Target sequence, a cyclin from the Colletotrichum acutatum species complex: MPDMSRFPDGIREMRPDIVRHLQVAHAMLGLLPETLFLSVNIVDRFCCEQSFCGEAYYKLIGCTALWIASKYIEAKGRVPSLKRLMQFIPEGYYRDERFFIRLEMDILTELK

Starting binder sequence, a nanobody: EVQLVESGGGLVQAGDSLRLSCTASGRTFSTYVMAWFRQAPGKEREFVSVINRVDDRTDYADSVRGRFSISADSAKNTVYLQMNSLKPEDTAVYYCAVDTRGRNYLSRDEATYNHWGQGTQVTVSS

A model of the two together, with the target as the first chain:
């Protein structure tokens, strides 16, 4: 678990809601516990690199992290489609598969 | 820590064309929507055009629709504004602006954009 003292105050206050959002999506998608754990780790590592962003953006990052984690942990036939994943994005975001592929690339680039 | 550098402004005659460029550098991983605004002397800054540089969706102010064209080169982190059939009323400082909060919807509202370039002057003489 990354050091919470490095998070901007806004992110620290939002994290419980972001994790709760991830827990709901994970449960509804029927994924393994390891997938949830990895997705939270991805979000935490990514958020440590941010100075200030809104809760909706971090929930969006959470959904993308869950997809990344599912591709690593889940059997091939159990990886959710982007269409199913997009059901969990916050209101106000345009639903486009190209956007999520780009987000995946952005997250992986930042973490590497 | 995103930096925006505009270029391509100048003095031209009515009917001429200009192409403005805006190159983003630094942390660009949350900058999907980029826009052009302009401010004429003594007037409020106004929306010109916007692009989502992931899917190339665009929008234009009515006053420039059909004359201006916005495009993106994602490999170069650059957005272009092709301005054709320029009129004296297009005279303004043109600003590139970006939302750094990861939004993916187009917006004409300048409050959406939290990072701005220094601007480039376009002057159209009659």
């Amino acid at each position: 678990m990354p050091d919470m003292s490095r998070f901007p105050d806004g992110i620290r206050e939002m994290r419980p809601d972001i994790v709760r959002h991830l827990q709901v999506a994970h449960a509804m998608l029927g994924l393994l516990p390891e997938t949830l754990f990895l997705s939270v780790n991805i979000v935490d590592r990514f958020c440590c690199e941010q100075s200030f962003c809104g809760e909706a953006y971090y929930k969006l990052i959470g959904c993308t992290a869950l997809w990344i984690a599912s591709k690593y942990i889940e059997a091939k036939g159990r990886v959710p489609s982007l269409k199913r994943l997009m059901q969990f994005i916050p209101e106000g975001y345009y639903r486009d598969e190209r956007f999520f592929i780009r987000l995946e690339m952005d997250i992986l680039t930042e973490l590497k | 820590e995103v930096q925006l550098v505009e270029s391509g402004g100048g003095l031209v005659q009515a009917g001429d064309s200009l192409r403005l460029s805006c190159t983003a550098s630094g942390r660009t991983f949350s900058t999907y929507v980029m826009a052009w605004f302009r401010q004429a002397p003594g007037k409020e800054r106004e929306f010109v055009s916007v692009i989502n540089r992931v899917d190339d969706r665009t929008d234009y102010a009515d006053s420039v629709r059909g004359r201006f064209s916005i495009s993106a080169d994602s490999a170069k982190n650059t957005v272009y504004l092709q301005m054709n059939s320029l009129k004296p009323e297009d005279t303004a400082v043109y600003y590139c602006a970006v939302d750094t909060r990861g939004r993916n919807y187009l917006s004409r509202d300048e409050a959406t954009y939290n990072h701005w370039g220094q601007g480039t002057q376009v002057t159209v003489s009659s």

The site combined helical target residues (Phe46, Tyr57, Arg98, Phe99, Arg102, Leu103, Asp106, Glu110) with loops around Gln50 to Cys53 and Gly92 to Asp96. The nanobody met it through its binding loops, CDR1, CDR2 and CDR3. Numbering is sequential along each chain and follows no antibody scheme. All structures and outcomes were computed, not measured, and may not reflect real binding.

## Trial 1

The binder's phenylalanine 29 was changed to methionine and asparagine 104 to leucine. Phe29, in CDR1, had rested against target Phe46, Gln50 and Asp106. Asn104, in CDR3, had touched target Tyr93, Tyr94 and Phe99 and hydrogen-bonded to the Tyr94 backbone.

The predicted effect on binding was favorable, and the pair became the running best. Met29 touched target Phe46, Phe52, Asp106 and Glu110. Leu104 gave up the hydrogen bond but reached target Ala56, Tyr57 and Leu60, while binder Ser30 gained hydrogen bonds to target Tyr57 and Asp106. Flexible methionine may have let CDR1 settle, though either substitution could have been responsible.

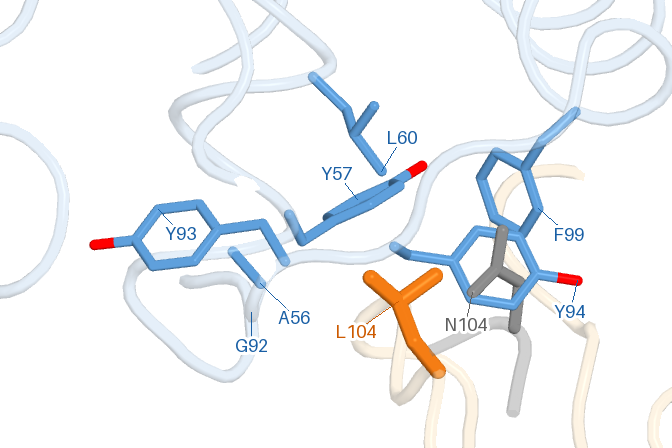
Asparagine 104 to leucine near target Tyr57, Leu60, Tyr94 and Phe99, with the old side chain gray, the new one orange and target residues blue. Here and below, any dashes link polar atoms that lie close in one sampled model; some don't hold up in repeat predictions, and the text doesn't count them.

## Trial 2

Methionine 29 went back to phenylalanine, and arginine 101 to glycine. Met29 had lain by target Phe46 and Glu110. Arg101, in CDR3, had covered target Phe52 and Cys53, sharing a backbone hydrogen bond with the latter.

The computed binding verdict was much worse, with no reliable placement on the target. Glycine probably removed useful packing and loosened the loop.

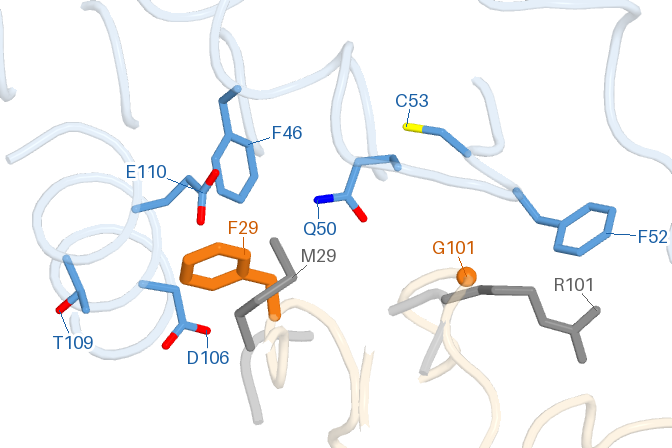
Methionine 29 to phenylalanine and arginine 101 to glycine, near target Phe46, Phe52 and Cys53.

## Trial 3

Valine 54 went to glutamate and arginine 101 to valine. Val54, in CDR2, had nestled against target Arg98, Phe99 and Arg102, and binder Arg101 against target Phe52 and Cys53.

The expected effect on affinity was strongly detrimental, and the binding position became uncertain. Despite the nearby arginines, glutamate may have suited a snug spot poorly, and valine lacked arginine's reach.

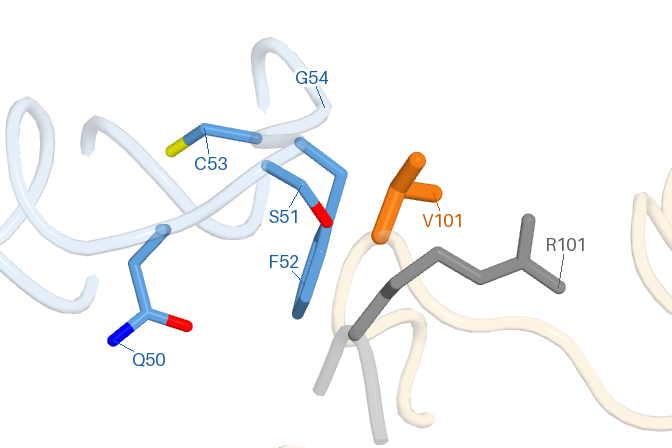
Arginine 101 to valine, near target Phe52 and Cys53.

## Trial 4

Arginine 27 went to lysine, valine 54 to phenylalanine and tyrosine 105 to threonine. Arg27, in CDR1, had bonded to target Gln50 and formed a salt bridge with Glu110. Val54 had adjoined target Arg98 and Phe99, while Tyr105, in CDR3, only grazed the Tyr94 loop.

These substitutions rendered the binder far less sticky in the prediction, with no dependable arrangement. Phenylalanine may have been too bulky, and lysine offers fewer hydrogen bonds than arginine.

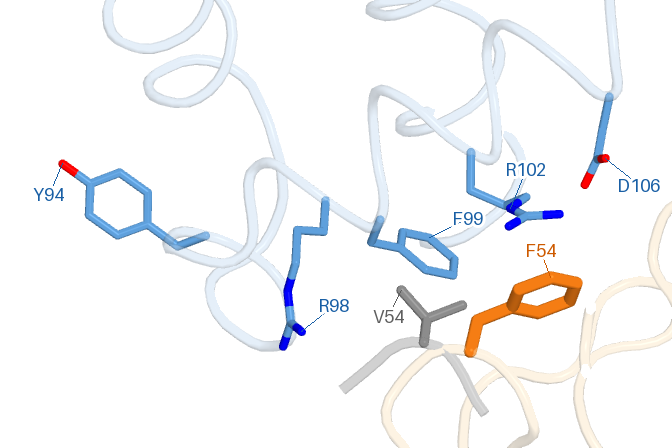
Valine 54 to phenylalanine, near target Arg98, Phe99 and Arg102.

## Trial 5

Tyrosine 32 went to arginine and tyrosine 105 to methionine. Tyr32, in CDR1, had lain against target Tyr57, Phe99 and Arg102 and hydrogen-bonded to Tyr57 and Asp106. Tyr105 had been peripheral.

I'd call this pair a heavy loser for predicted binding, and no convincing complex emerged. The likely cost was replacing a well-seated ring with a positive charge beside target Arg102.

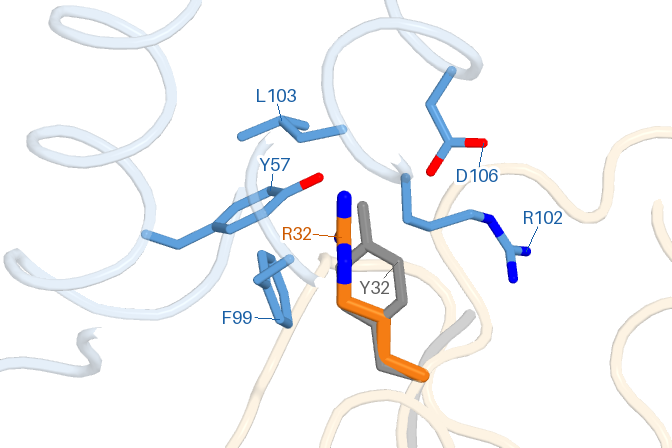
Tyrosine 32 to arginine, laid onto the earlier design's pose near target Tyr57, Arg102 and Asp106.

## Trial 6

Asparagine 52, in CDR2, went to methionine and tyrosine 105 to leucine. Both old residues had only brushed target Tyr94.

The modelled effect on binding was very unfavorable. Met52 reached target Phe99 and Leu105 met Tyr94, but binder Ser30 lost its bond to target Asp106, and Tyr32 its contact with target Arg102. New hydrophobic contacts apparently came at CDR1's expense.

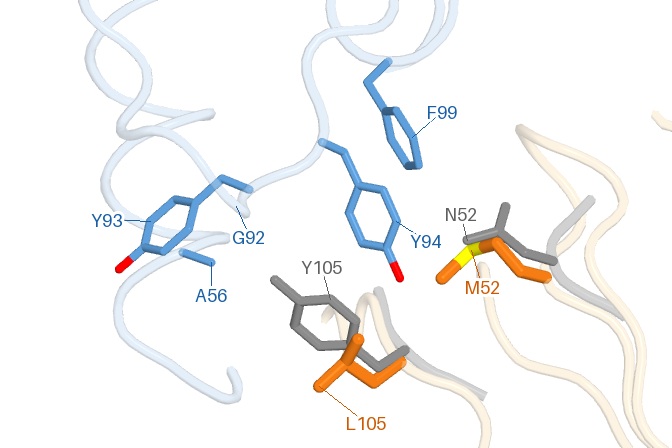
Tyrosine 105 to leucine and asparagine 52 to methionine, near target Tyr94 and Phe99.

## Trial 7

In CDR3, glycine 102 went to leucine and arginine 103 to serine. Both had lightly touched target Cys53, and the glycine also Phe52 and Tyr57.

Predicted binding worsened sharply, and the binder found no clear seat. Such light contacts explained little, but the loop may have needed glycine's small size or backbone freedom.

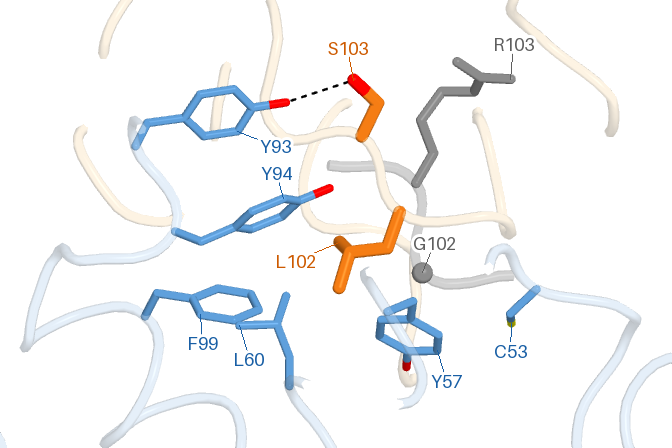
Glycine 102 to leucine and arginine 103 to serine, near target Cys53, Tyr57 and Tyr94.

## Trial 8

Threonine 100 went to glycine and glycine 102 to alanine. The backbone of Thr100, in CDR3, had hydrogen-bonded to target Gln50, while Gly102 skimmed Phe52, Cys53 and Tyr57.

The computed effect on affinity was severely detrimental, leaving the complex unresolved. Moving the flexible glycine along the loop may have changed its shape.

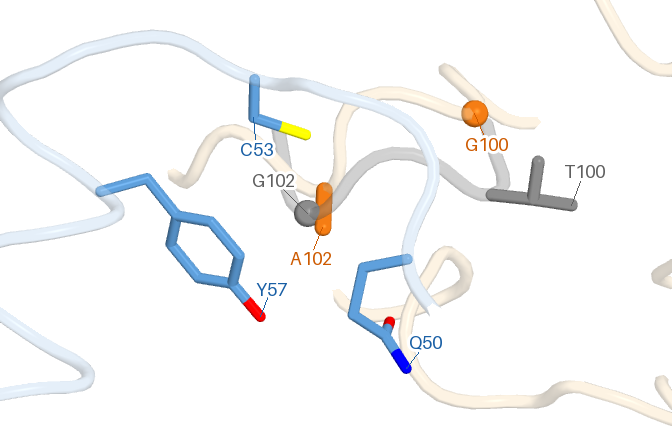
Glycine 102 to alanine and threonine 100 to glycine, near target Gln50, Cys53 and Tyr57.

## Trial 9

Aspartate 55 went to asparagine, threonine 100 to serine and leucine 104 to aspartate. Asp55, in CDR2, had hydrogen-bonded to target Tyr94 but sat near the like-charged Asp96. Thr100 had bonded to target Gln50, and Leu104 had touched Ala56, Tyr57, Leu60, Tyr94 and Phe99.

The binder became far stickier in the prediction, and this variant took over as the running best. Asp104 kept target Tyr94 and Phe99 and restored the hydrogen bond to the Tyr94 backbone. Asn55 and Ser100 made only faint contact. The backbones of binder Val54 and Gly102 gained bonds to target Arg98 and Tyr94, respectively, although Tyr32 lost its bond to Asp106. Relief of charge repulsion and better loop anchoring were plausible causes, but no substitution was isolated.

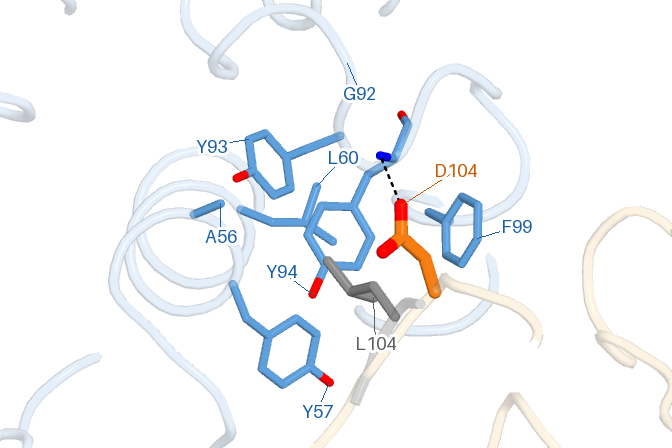
Leucine 104 to aspartate, near target Tyr57, Leu60, Tyr94 and Phe99.

## Trial 10

Arginine 27 went to lysine, methionine 29 to tyrosine and arginine 103 to tryptophan. Arg27 had paired with target Glu110, Met29 had touched Phe46, Gln50, Asp106 and Glu110, and Arg103 had leaned on Cys53.

I'd rate this set a major loser for predicted binding, with no trustworthy docking. Rigid rings may have fitted poorly where flexible chains had lain.

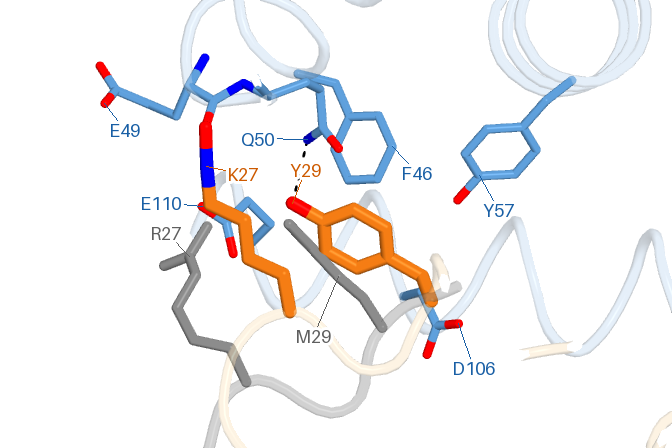
Methionine 29 to tyrosine and arginine 27 to lysine, near target Phe46, Gln50 and Glu110.

## Trial 11

Methionine 29 went to phenylalanine, asparagine 55 to leucine and tyrosine 105 to glutamate. Met29 had spanned target Phe46, Gln50, Asp106 and Glu110. Asn55 had grazed Asp96, Arg98 and Phe99, and Tyr105 had lacked any steady contact.

The expected effect on binding was strongly unfavorable, and the binder shifted. Leu55 pressed against the residues asparagine had grazed, and Glu105 met target Tyr93. Phe29 lost target Asp106 and Glu110 but bonded to Tyr57 through its backbone. Binder Tyr32 regained its bond to Asp106, yet it and Ser30 both lost theirs to Tyr57, suggesting a poorer overall seating of CDR1.

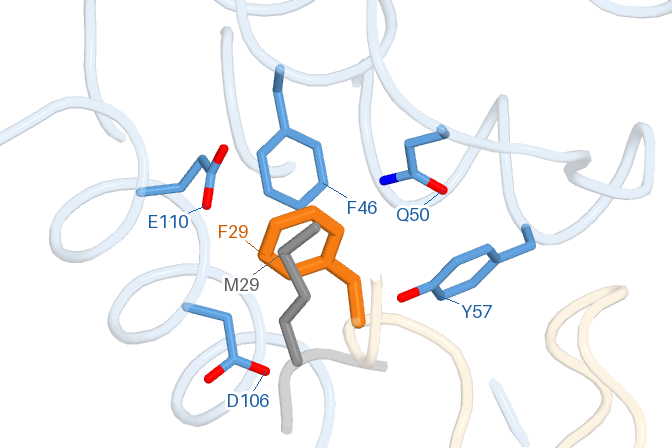
Methionine 29 to phenylalanine, near target Phe46, Gln50 and Tyr57.

## Trial 12

Tyrosine 32 went to tryptophan, serine 100 to threonine and tyrosine 105 to aspartate. Tyr32 had bonded to target Tyr57 and touched Phe99 and Arg102, Ser100 had skimmed Phe52, and Tyr105 had held no lasting contact.

The modelled binding verdict was far worse, with the placement in doubt. Tryptophan's larger ring, lacking the hydroxyl, was a plausible cause.

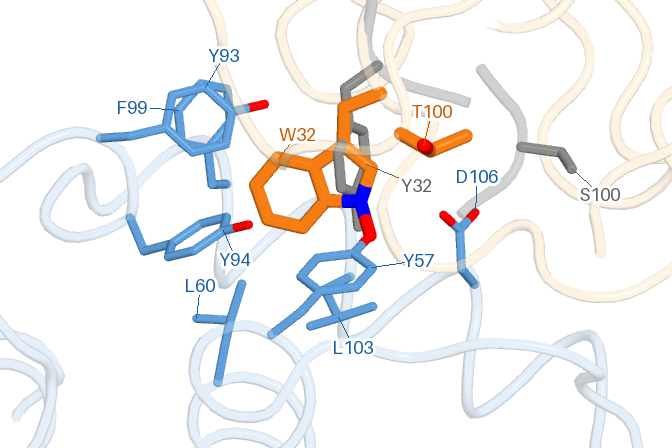
Tyrosine 32 to tryptophan and serine 100 to threonine, near target Tyr57, Phe99 and Asp106.

## Trial 13

Serine 100 went to valine, arginine 101 to leucine and arginine 103 to tryptophan. Ser100 and Arg101 had met target Phe52, and both arginines had touched Cys53.

The predicted effect on affinity was highly detrimental, and no firm complex formed. Hydrophobic bulk apparently could not replace these polar residues along the target's loop.

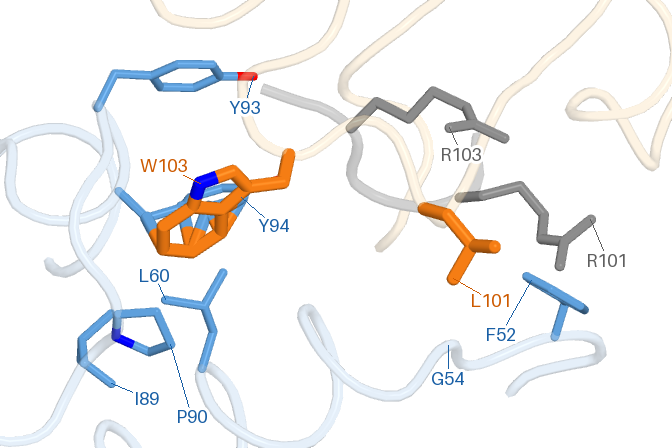
Arginine 103 to tryptophan and arginine 101 to leucine, near target Phe52, Tyr93 and Tyr94.

## Trial 14

Tyrosine 32 went to phenylalanine, valine 54 to methionine and arginine 103 to tryptophan. Tyr32 had bonded to target Tyr57, Val54 had fitted against Arg98 and Phe99, and Arg103 against Cys53.

The modelled binder was much less sticky and had no settled orientation. Losing tyrosine's hydroxyl may have mattered, as may the added bulk elsewhere.

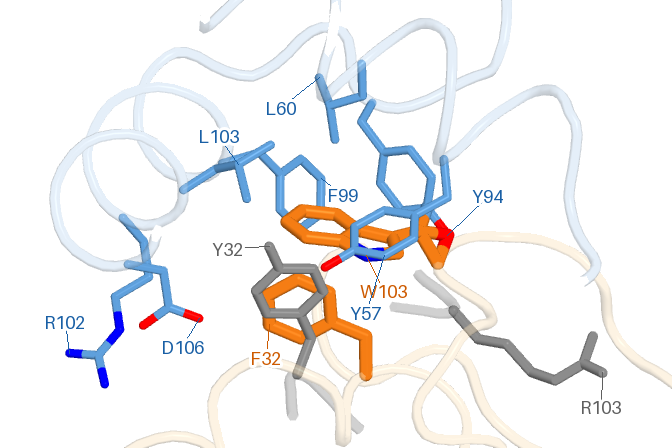
Arginine 103 to tryptophan and tyrosine 32 to phenylalanine, near target Tyr57, Tyr94 and Phe99.

## Trial 15

Asparagine 55 went to tyrosine, arginine 101 to tryptophan and tyrosine 105 to phenylalanine. Asn55 had skirted target Asp96, Arg98 and Phe99, Arg101 had gripped Phe52 and Cys53, and Tyr105 had lacked a stable partner.

I'd call these a big loser for computed binding, with no credible fit. Arginine's slender chain may have followed the target's loop better than tryptophan could.

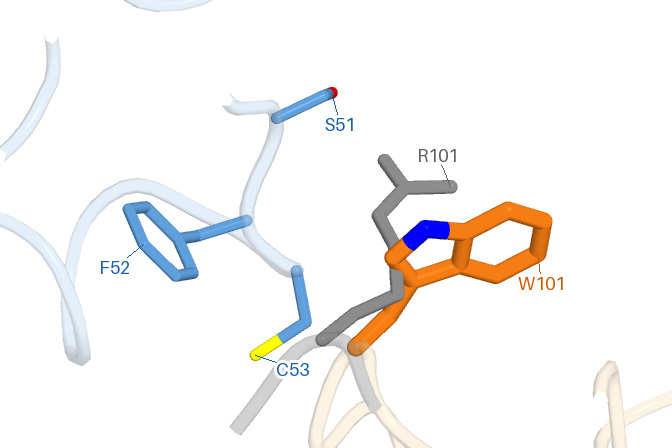
Arginine 101 to tryptophan, laid onto the earlier design's pose near target Ser51, Phe52 and Cys53.

## Trial 16

Tyrosine 32 went to methionine and glycine 102 to tyrosine. Tyr32 had engaged target Tyr57, Phe99 and Arg102, and the Gly102 backbone had bonded to target Tyr94.

The predicted effect on binding was very unfavorable, and the geometry was unclear. Methionine lacked both ring and hydroxyl, while the new tyrosine probably distorted CDR3.

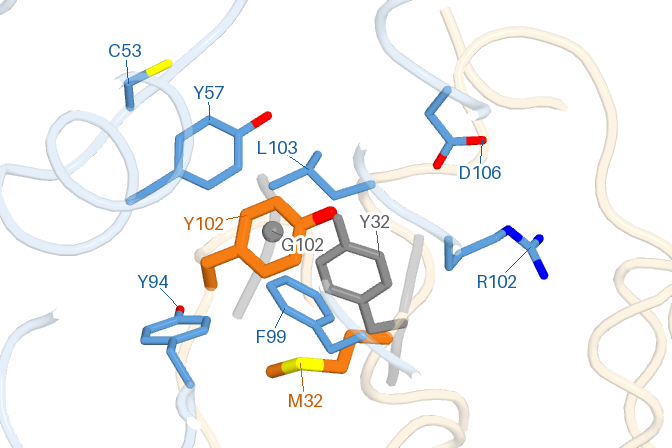
Glycine 102 to tyrosine and tyrosine 32 to methionine, near target Tyr57, Tyr94 and Phe99.

## Trial 17

Valine 54 went to threonine and glycine 102 to phenylalanine. The old residues' backbones had bonded to target Arg98 and Tyr94, respectively, and Val54 also touched Phe99.

Expected binding worsened greatly, without a reliable docked structure. Threonine kept valine's shape but added polarity, and the loop again seemed intolerant of a side chain at 102.

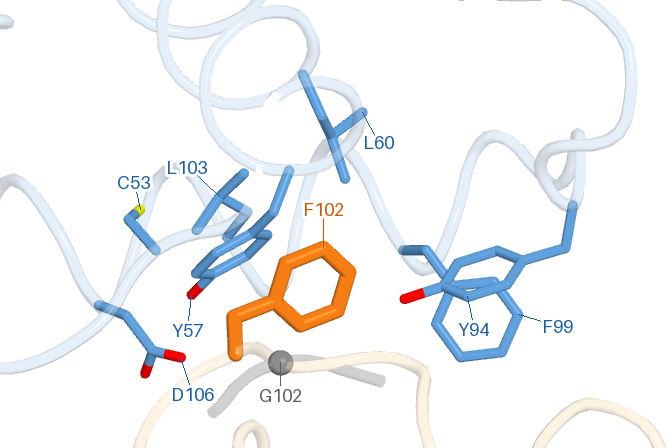
Glycine 102 to phenylalanine, near target Tyr57, Tyr94 and Phe99.

## What the predictions favored

The best design came from trial 9, with a confidently modelled interface and far better predicted binding than the start. It carried phenylalanine 29 to methionine, aspartate 55 to asparagine, threonine 100 to serine and asparagine 104 to aspartate.

Final sequence: EVQLVESGGGLVQAGDSLRLSCTASGRTMSTYVMAWFRQAPGKEREFVSVINRVNDRTDYADSVRGRFSISADSAKNTVYLQMNSLKPEDTAVYYCAVDSRGRDYLSRDEATYNHWGQGTQVTVSS

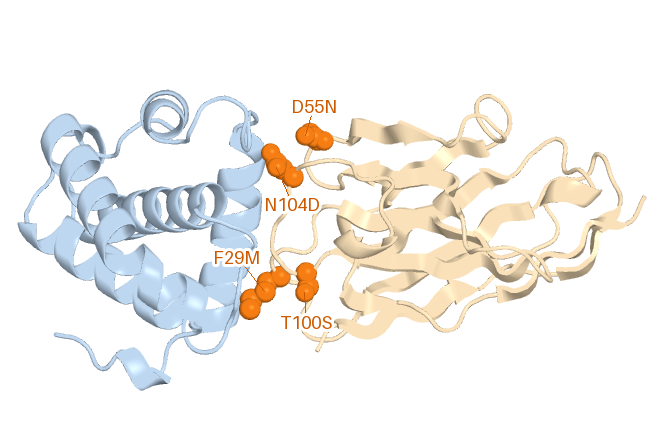
The whole final complex, with the target pale blue, the binder pale orange and side chains that differ from the start as orange spheres.

Because substitutions always came in groups, each preference remained an inference. In CDR1, the predictions favored Arg27 opposite target Glu110, flexible Met29 against Phe46, and hydroxyl-bearing Ser30 and Tyr32 bonding to Tyr57. In CDR2, they favored compact Val54 against target Arg98 and Phe99, with neutral Asn55 near Asp96. In CDR3, they favored small Ser100, long Arg101 and Arg103 along target Cys53, and Gly102 and short, polar Asp104 bonding to Tyr94.

They disfavored variants that put rings at binder positions 29, 54, 101 or 103, added any side chain at 102, or replaced Tyr32. Every variant that replaced Tyr105 also fared badly, although that residue made little contact. Extra hydrophobic contact was not enough: the predictions preferred keeping the loops seated and their hydrogen bonds to the target in place.